Mutating a minibinder against a CheW-like domain-containing protein

The target, a CheW-like domain-containing protein: MNRSSLLTASITRTPITLDVGYLRVTLPHQIQAVLPMSSVQEVIAHPIHHITAIPNMPVSVLGLMNRRSQLLWLVDLANLLGIGGLELNSQTQSIVILKHNSLLVGCAVSAVEGMVQLTPDEFQAVPNHVPSSLLPYLRGCVVREENLLLILNPNAILQSPVLQL

The starting design, an 82-residue minibinder: DEEEEEREKAKEQIKAIMRVLGEIKEEIEEDDDDEDDEEKYREFIKQIKLVFSFMTKYFKKHGGNGSYVARVLLRVLEKFLQ

Structure prediction before any mutation:
């Protein structure tokens, strides 16, 4: 272990408070969900016409895009989660770019609502009325201001069998 | 017949992928800033590997020309490194 790593860990003072910041998003059917900010590289609005569709791909895969000279897969998150696809009504699309290890995947969502702070002791078991297709992708849920927020698991999303078909 | 139809579908996929890869490669080369060209290519290669892995798994399941598409993408990647 080098000394540089030890000093960095000491300076950050937050190695165990990893996921207190969450990005709140809206999915179809007014479903509210959150993603840990530690997995979010960037949030963008991107023109739909600049997405290059790849023929004969799963319907969840919207295509490829060039983001600042970087190749990025674009995925319809709601479709991947099994709750139906996005309605692409506008010229631009809200995209949450997830990072896991060195991989970047753009997730299209209905809207990005902002940030919320959550702690793991606020997490509750998922209610029975939540669509069962979501369960493999959830860490839990939390109720905030009478809204049910579904806590998404980025690793489960990136390892989804839908993407590995 | 069916094998020929799958090859035509694979050609369409390759064309779409090559268009995007070509745009990115040209943008990297037009940026004459000498700093970190190797790092830009490394990130580019990582994203190509994601596409490559996804398509390879998809075509293994469907039997068609998945190996062909995967081999073409790998050769394109190798040429970008030269």
């Amino acid at each position: 272990m080098n000394r540089s790593s030890l000093l960095t860990a000491s300076i950050t003072r937050t190695p165990i408070t990893l996921d207190v910041g969450y990005l709140r998003v809206t999915l179809p059917h007014q479903i509210q969900a959150v993603l840990p900010m530690s997995s979010v590289q960037e949030v963008i609005a991107h023109p739909i016409h600049h997405i290059t569709a790849i023929p004969n791909m799963p319907v969840s895969v919207l295509g490829l895009m060039n983001r600042r000279s970087q190749l990025l897969w674009l995925v319809d998150l709601a479709n991947l989660l099994g709750i139906g696809g996005l309605e692409l009504n506008s010229q631009t699309q809200s995209i949450v770019i997830l990072k896991h290890n060195s991989l970047l995947v753009g997730c299209a969502v209905s809207a990005v609502e902002g940030m919320v702070q959550l702690t793991p002791d606020e997490f509750q078991a998922v209610p029975n009325h939540v669509p069962s297709s979501l369960l493999p992708y959830l860490r839990g849920c939390v109720v905030r201001e009478e809204n049910l927020l579904l806590i998404l698991n980025p690793n489960a999303i990136l390892q989804s069998p839908v993407l590995q078909l | 017949d069916e094998e020929e139809e799958e090859r035509e579908k694979a050609k369409e996929q390759i064309k779409a992928i090559m268009r995007v890869l070509g745009e990115i490669k040209e943008e990297i080369e037009e940026d004459d800033d000498d700093e970190d060209d190797e790092e830009k290519y490394r990130e580019f290669i990582k994203q190509i590997k994601l596409v490559f892995s996804f398509m390879t798994k998809y075509f293994k399941k469907h039997g068609g020309n998945g190996s062909y598409v995967a081999r073409v993408l790998l050769r394109v990647l190798e040429k970008f490194l030269q």

The site combined strand residues of the target, including N66, L71 and W73, with neighboring loops. From the binder's first helix, K9 and Q13 met the target's I54 to N56 loop segment, V20 and I24 rested on its L71, and E27 hydrogen-bonded to its N66 and S69. From the second helix, Q47, V51, F54, M55 and Y58 covered a mostly hydrophobic surface that included target L71, W73, M57, P58, L163 and L165.

All structures and outcomes described here were computed rather than measured. Each step mutated the best design so far, called the reference, and only an improved variant replaced it.

For the I24->S variant, binding to the target probably deteriorated. Binder I24, in the first helix, had lain against target N66, S69 and L71, and with serine there the complex could not be modeled reliably. A small polar side chain presumably could not replace the nonpolar surface of isoleucine. The starting design remained the reference.

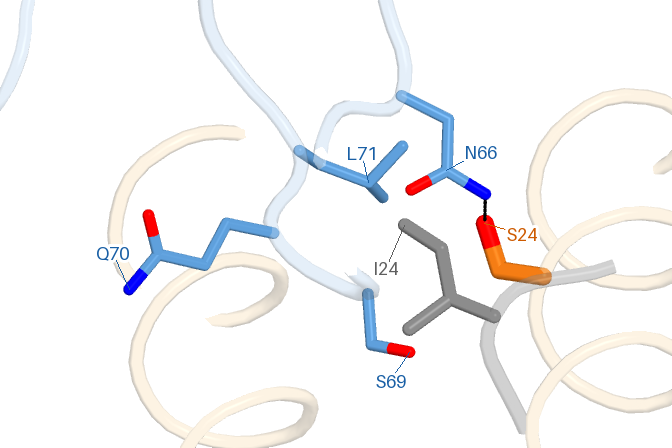
I24->S beside target N66, S69, Q70 and L71, with the old side chain gray, the new one orange and target residues blue. The close-ups each come from a single predicted structure, whose polar contacts are dashed; the text counts only contacts that most of the models share.

Modeling suggested that, upon K57->S, the binder retained about the same affinity. Both lysine and serine at this second-helix position only grazed target Q164 and L165, so there was apparently little to lose. Binder Y58 gave up its hydrogen bond to the backbone of target N56 at no evident cost. The mutation was not kept.

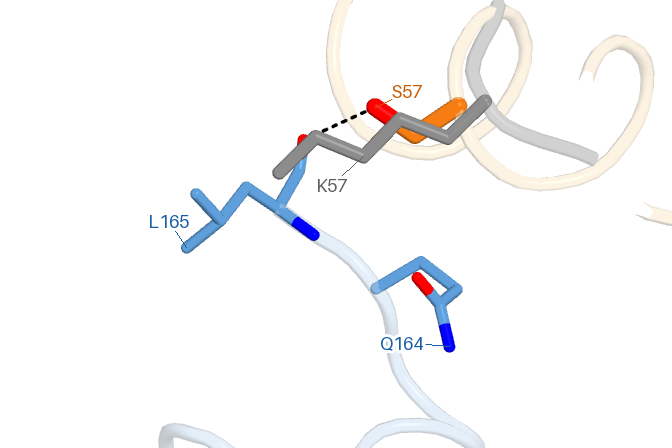
K57->S beside target Q164 and L165.

The variant with I24->V and V51->R, set against the reference, was a weaker predicted binder. It had no dependable placement on the target. Valine shortened the side chain facing target L71, while arginine put a long, charged group where binder V51 had met target W73. Either could have been responsible, and both were dropped.

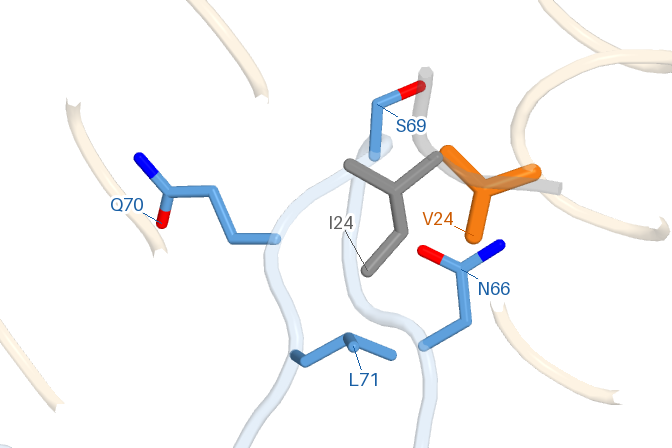
I24->V beside target N66, S69, Q70 and L71.

With Q47->S, binding probably improved. The binder's glutamine had simply leaned on target L71, whereas serine hydrogen-bonded to that residue's backbone and also touched target Q70. New contacts appeared between binder I28 and target S69, binder E43 and target Q70, and binder M55 and target W73, although binder Y58 lost its bond to target N56. The short side chain may have let the second helix settle against the strand while satisfying a backbone polar group. This variant became the reference.

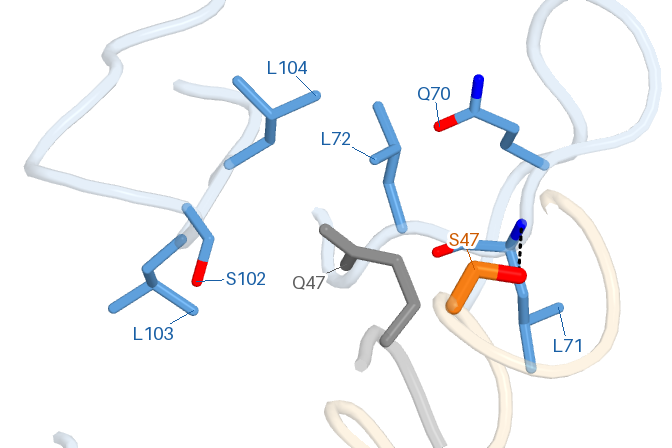
Q47->S among target Q70, L71, L72, S102, L103 and L104.

Upon Q13->A and L50->H, the binder gained predicted affinity. In the first helix, alanine surrendered the glutamine's hydrogen bonds to the backbone of target P55 and N56 and scarcely reached P55. In the second, histidine lay against target L103, where leucine had only brushed target S102. Binder I17 also picked up target I54. The new packing may have outweighed the lost bonds, since exposed polar groups can bond to water instead, but neither mutation was tested alone. Both were carried forward.

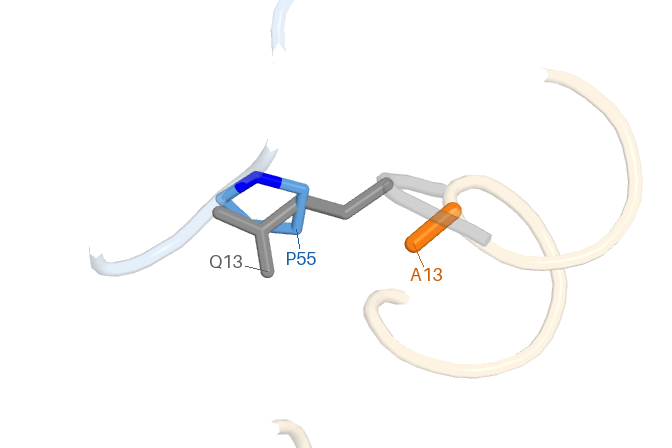
Q13->A beside target P55, with the old binder laid onto the new pose.

The variant combining I24->V, S47->R, F54->N and M55->K was predicted to be a far weaker binder than the reference. No trustworthy pose emerged, so only the old contacts offered clues. Binder F54 and M55 had covered target M57 and W73, with F54 extending to target L163 and L165, and polar or charged replacements would be expected to suit that patch poorly. The step also altered both I24 and S47, the binder's partners for target L71. None of the mutations was kept.

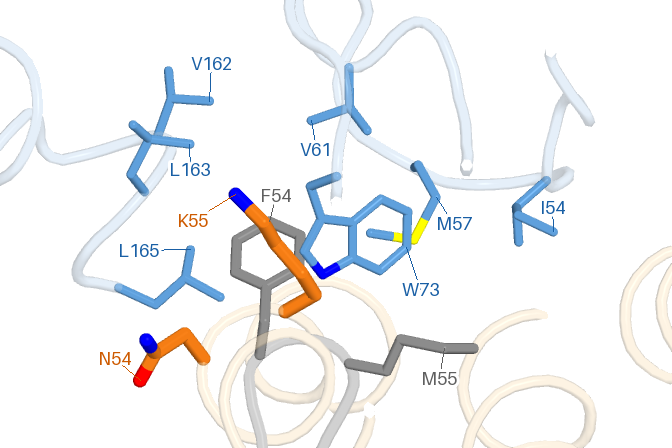
F54->N and M55->K near target M57, W73, L163 and L165, with the variant laid onto the earlier design's pose.

For the variant with K9->I, E43->D, G63->F and L77->K, binding probably strengthened. Binder K9 had by now no stable contact, while isoleucine sat against target P55 and N56, plausibly because a nonpolar side chain suits a proline ring. Binder D43 engaged target Q70 more fully than glutamate had, binder F63 only skimmed target N56, and position 77 in the third helix stayed clear of the target. In addition, binder E12 reached target P55, and binder Y58 regained its bond to the backbone of target N56. The credit could not be divided, and all four mutations entered the reference.

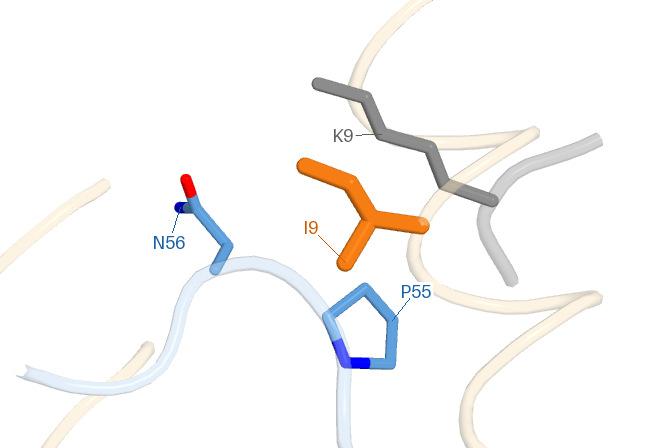
K9->I beside target P55 and N56, with the old binder laid onto the new pose.

Modeling indicated that A16->K, I17->L, D43->Q and F54->V together cost the binder affinity. Valine at 54 held on to target W73 and L163 but no longer reached target V61 or L165. Leucine at 17 and glutamine at 43 made only glancing contacts, where their predecessors had rested on target I54 and Q70, respectively. New hydrogen bonds from binder K16 and K57 to the target backbone at A53 and P161 apparently did not make up for the thinner packing. The reference stood.

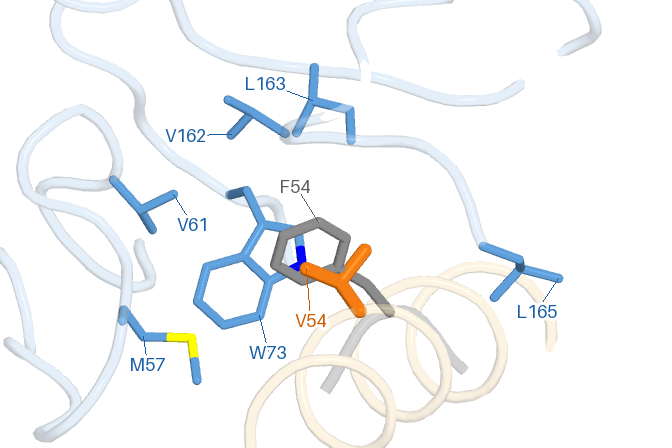
F54->V among target M57, V61, W73, V162, L163 and L165.

The variant carrying E12->D, R19->Q, I24->L and F63->L was a much weaker binder in the prediction. The new residues at 12, 24 and 63 kept the same target partners, and glutamine at 19 lost just a faint touch on target T52. Binder E27 did lose its hydrogen bond to target S69, perhaps because leucine fitted differently nearby, but the contacts did not explain so large a drop. The variant was discarded.

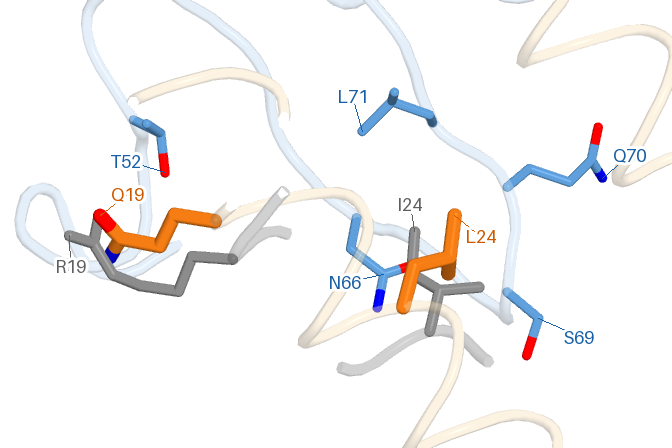
I24->L and R19->Q near target T52, N66, S69, Q70 and L71.

With I24->F alone, binding probably deteriorated sharply. Phenylalanine still met target N66 and S69, but it lay on target Q70 in place of L71. Together with the serine result, this suggested that the position needed the size and shape of isoleucine, and that hydrophobicity alone was not enough. The binder kept I24.

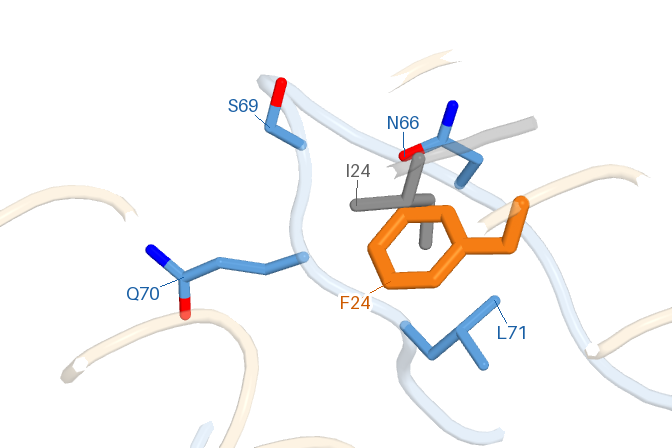
I24->F beside target N66, S69, Q70 and L71.

Upon I9->H and F44->W, the modeled binder lost much of its affinity. Histidine contacted target P55 and N56 as isoleucine had, and tryptophan, like phenylalanine, hardly touched target S69. The visible losses lay elsewhere, as binder I28 left target S69 and binder D43 left target Q70. The larger ring at 44 might have disturbed that end of the interface, though a cost from the more polar residue at 9 could not be excluded. Neither mutation was retained.

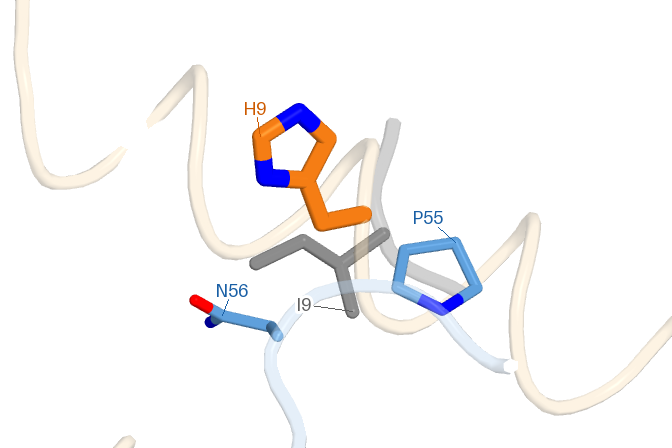
I9->H beside target P55 and N56.

Set against the reference, the variant with I24->F, S53->L, M55->V and Y58->H was expected to bind more weakly. Phenylalanine at 24 again missed target L71, and the first helix lost contacts from I9, E12 and E27 to target N56, P55 and S69, respectively. The second helix fared better: V55 and H58 kept their predecessors' partners, L53 settled on target L165, and binder K57 bonded to the backbone of target Q164. Those gains may have softened the large penalty seen with I24->F alone, but the reference was unchanged.

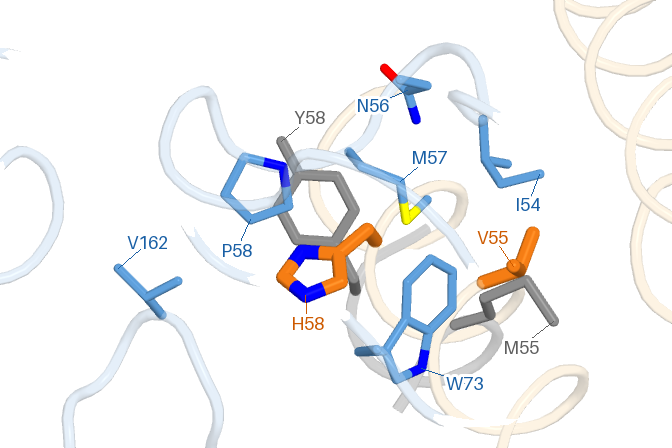
Y58->H and M55->V among target I54, N56, M57, P58, W73 and V162.

For the variant with D43->N, S53->W, K57->S and Y58->F, binding probably persisted about unchanged. Binder N43 still met target Q70, binder S57 still met target L165, and the tryptophan only grazed target Q164. Phenylalanine at 58 lacked the hydroxyl for bonding to the backbone of target N56, yet its ring stayed on target M57 and P58. As with K57->S alone, that bond seemed dispensable. The mutations were not adopted.

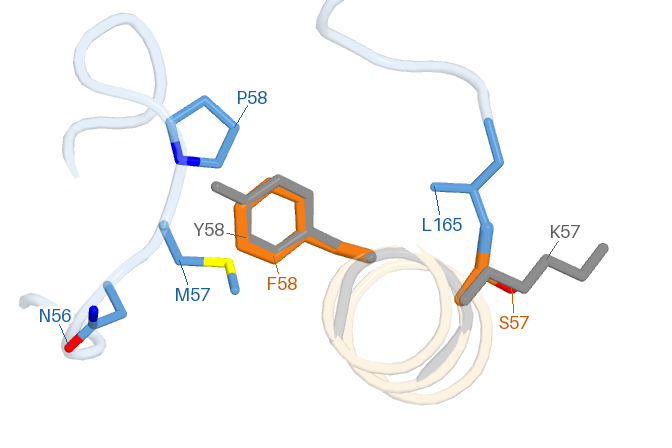
Y58->F and K57->S near target N56, M57, P58 and L165.

Modeling suggested that, upon S47->V and K57->E, the binder suffered a large loss of affinity. Valine touched target L71 but had no hydroxyl to bond to its backbone, and binder I28, D43 and V51 parted from target S69, Q70 and L64, respectively. Glutamate at 57 lost the lysine's contact with target L165. Because the changes around 47 largely undid those brought by Q47->S, valine was the likelier cause, although the charge reversal could have contributed. Both were rejected.

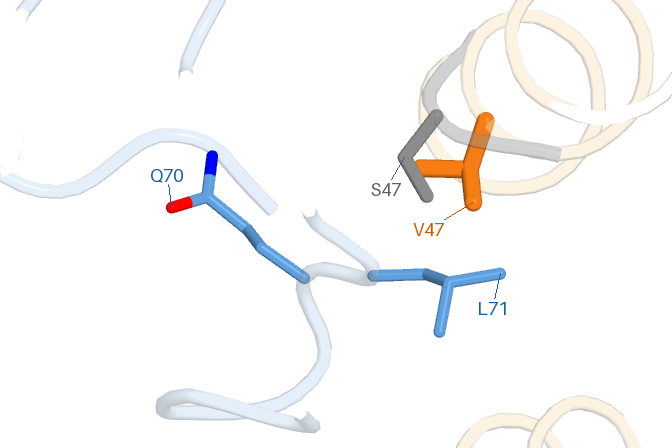
S47->V beside target Q70 and L71.

The I28->N variant was a weaker predicted binder than the reference. In the first helix, asparagine exchanged the isoleucine's packing against target S69 for a hydrogen bond to the same residue. An amide must shed water to form such a bond, and the return was presumably smaller than that of the nonpolar contact. Binder I28 stayed.

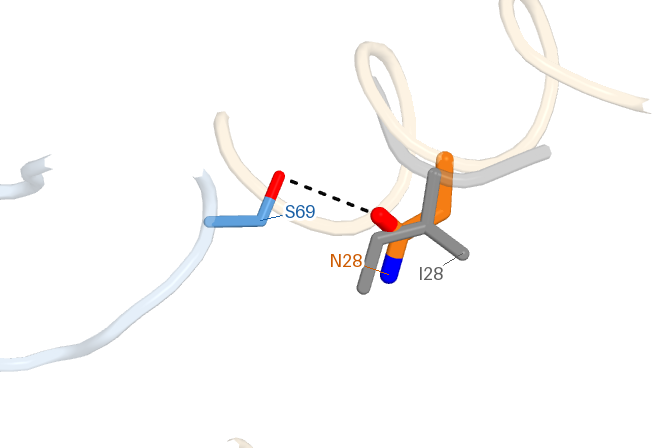
I28->N beside target S69.

With H50->Y and H62->Q, both in the second helix, binding probably improved. Histidine at 50 had reached only target L103, whereas tyrosine spanned target W73, L103 and L165 and hydrogen-bonded to the backbone of target L163. Glutamine at 62 preserved a hydrogen bond to target N56 and added packing there. Nearby, binder K57 moved from target L165 to bond with Q164, and binder Y58 switched its backbone partner from target N56 to P161. Tyrosine seemed well suited to a hydrophobic patch edged by available backbone, though its effect was not isolated. The pair joined the reference.

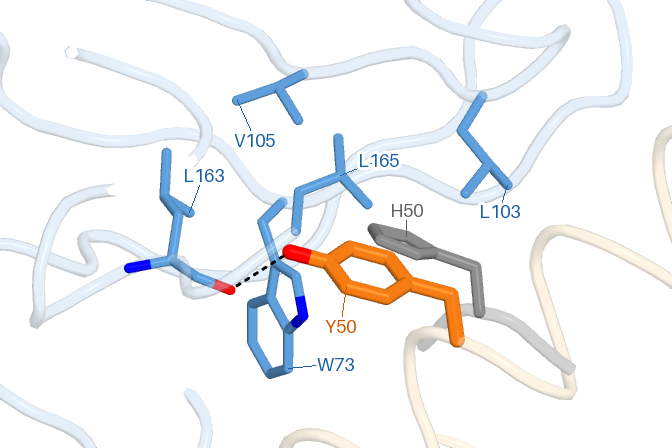
H50->Y among target W73, L103, V105, L163 and L165.

Upon I17->T, E27->D, F54->Y and K57->E, the binder lost predicted affinity. Threonine still touched target L64, but the shorter aspartate bonded only to target N66, letting go of S69. Tyrosine at 54 gained target L165 and a bond to the backbone of V162 while leaving V61, and glutamate lost the lysine's bond to target Q164. Binder Y50 also lost its hold on target L163 and L165, so the two tyrosines may have competed for the same loop. These mutations were set aside.

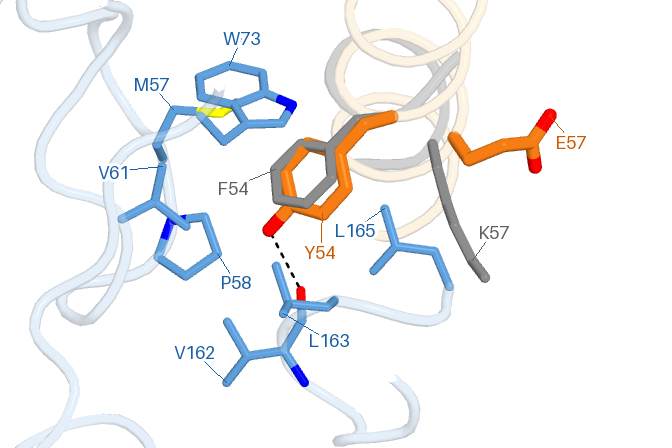
F54->Y and K57->E among target M57, P58, V61, W73, V162, L163 and L165.

The variant with I17->A and Y50->H was computed to be a far weaker binder than the reference. Alanine barely reached target L64, on which isoleucine had rested, and histidine fell back to target L103 alone. The hydrogen bonds from binder Y50, K57 and Y58 to the target's P161 to Q164 segment all disappeared. This supported a role for tyrosine in organizing that contact, although the smaller residue at 17 may have shared the blame. Neither mutation was kept.

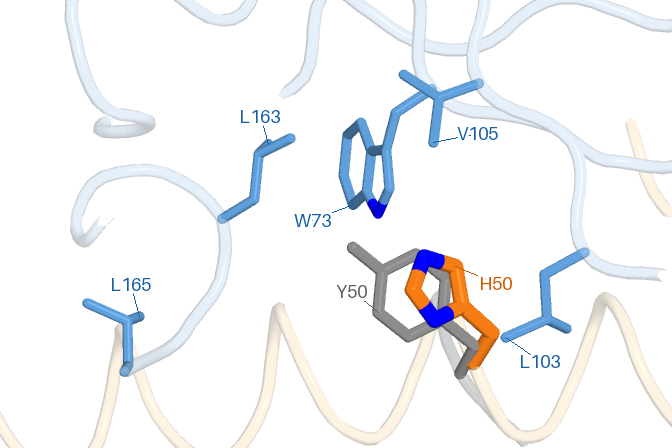
Y50->H among target W73, L103, V105, L163 and L165.

The best design overall therefore carried K9->I, Q13->A, E43->D, Q47->S, L50->Y, H62->Q, G63->F and L77->K. It was predicted to bind far better than the starting design, and its interface was modeled with confidence.

The final sequence: DEEEEEREIAKEAIKAIMRVLGEIKEEIEEDDDDEDDEEKYRDFIKSIKYVFSFMTKYFKKQFGNGSYVARVLLRVKEKFLQ

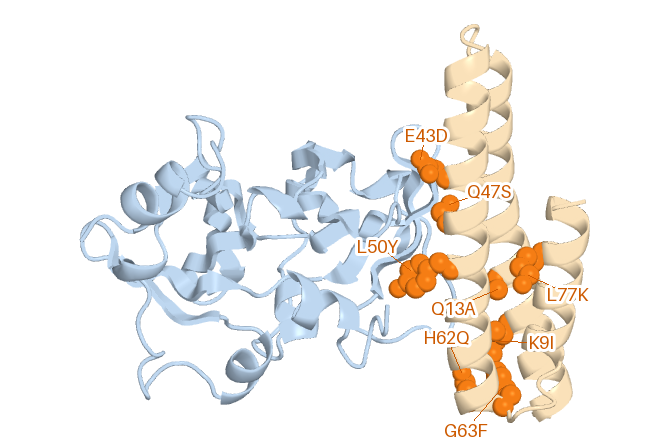
The whole final complex, with the target pale blue, the binder pale orange and the side chains that differ from the start as orange spheres.

On the binder's first helix, the predictions favored a row of aliphatic side chains: I9 on target P55, I17 on target L64, V20 and I24 on target L71, and I28 on target S69. Position 24 appeared especially particular, since every variant with serine, valine, leucine or phenylalanine there fared worse. Beside it, glutamate at 27 was long enough to bond to both target N66 and S69.

On the second helix, they favored a small hydroxyl-bearing residue at 47 for the backbone of target L71, and tyrosine at 50 to bridge target W73, L103 and the loop around L163. Nonpolar V51, F54 and M55 covered the target surface around W73 and M57, with an aromatic ring at 58 against target P58. Binder positions 53 and 57 looked more tolerant, though both variants with glutamate at 57 lost ground. The predictions argued against polar or charged replacements at 51, 54 and 55, against larger side chains at 47, and against giving up well-fitted nonpolar packing merely to add a hydrogen bond.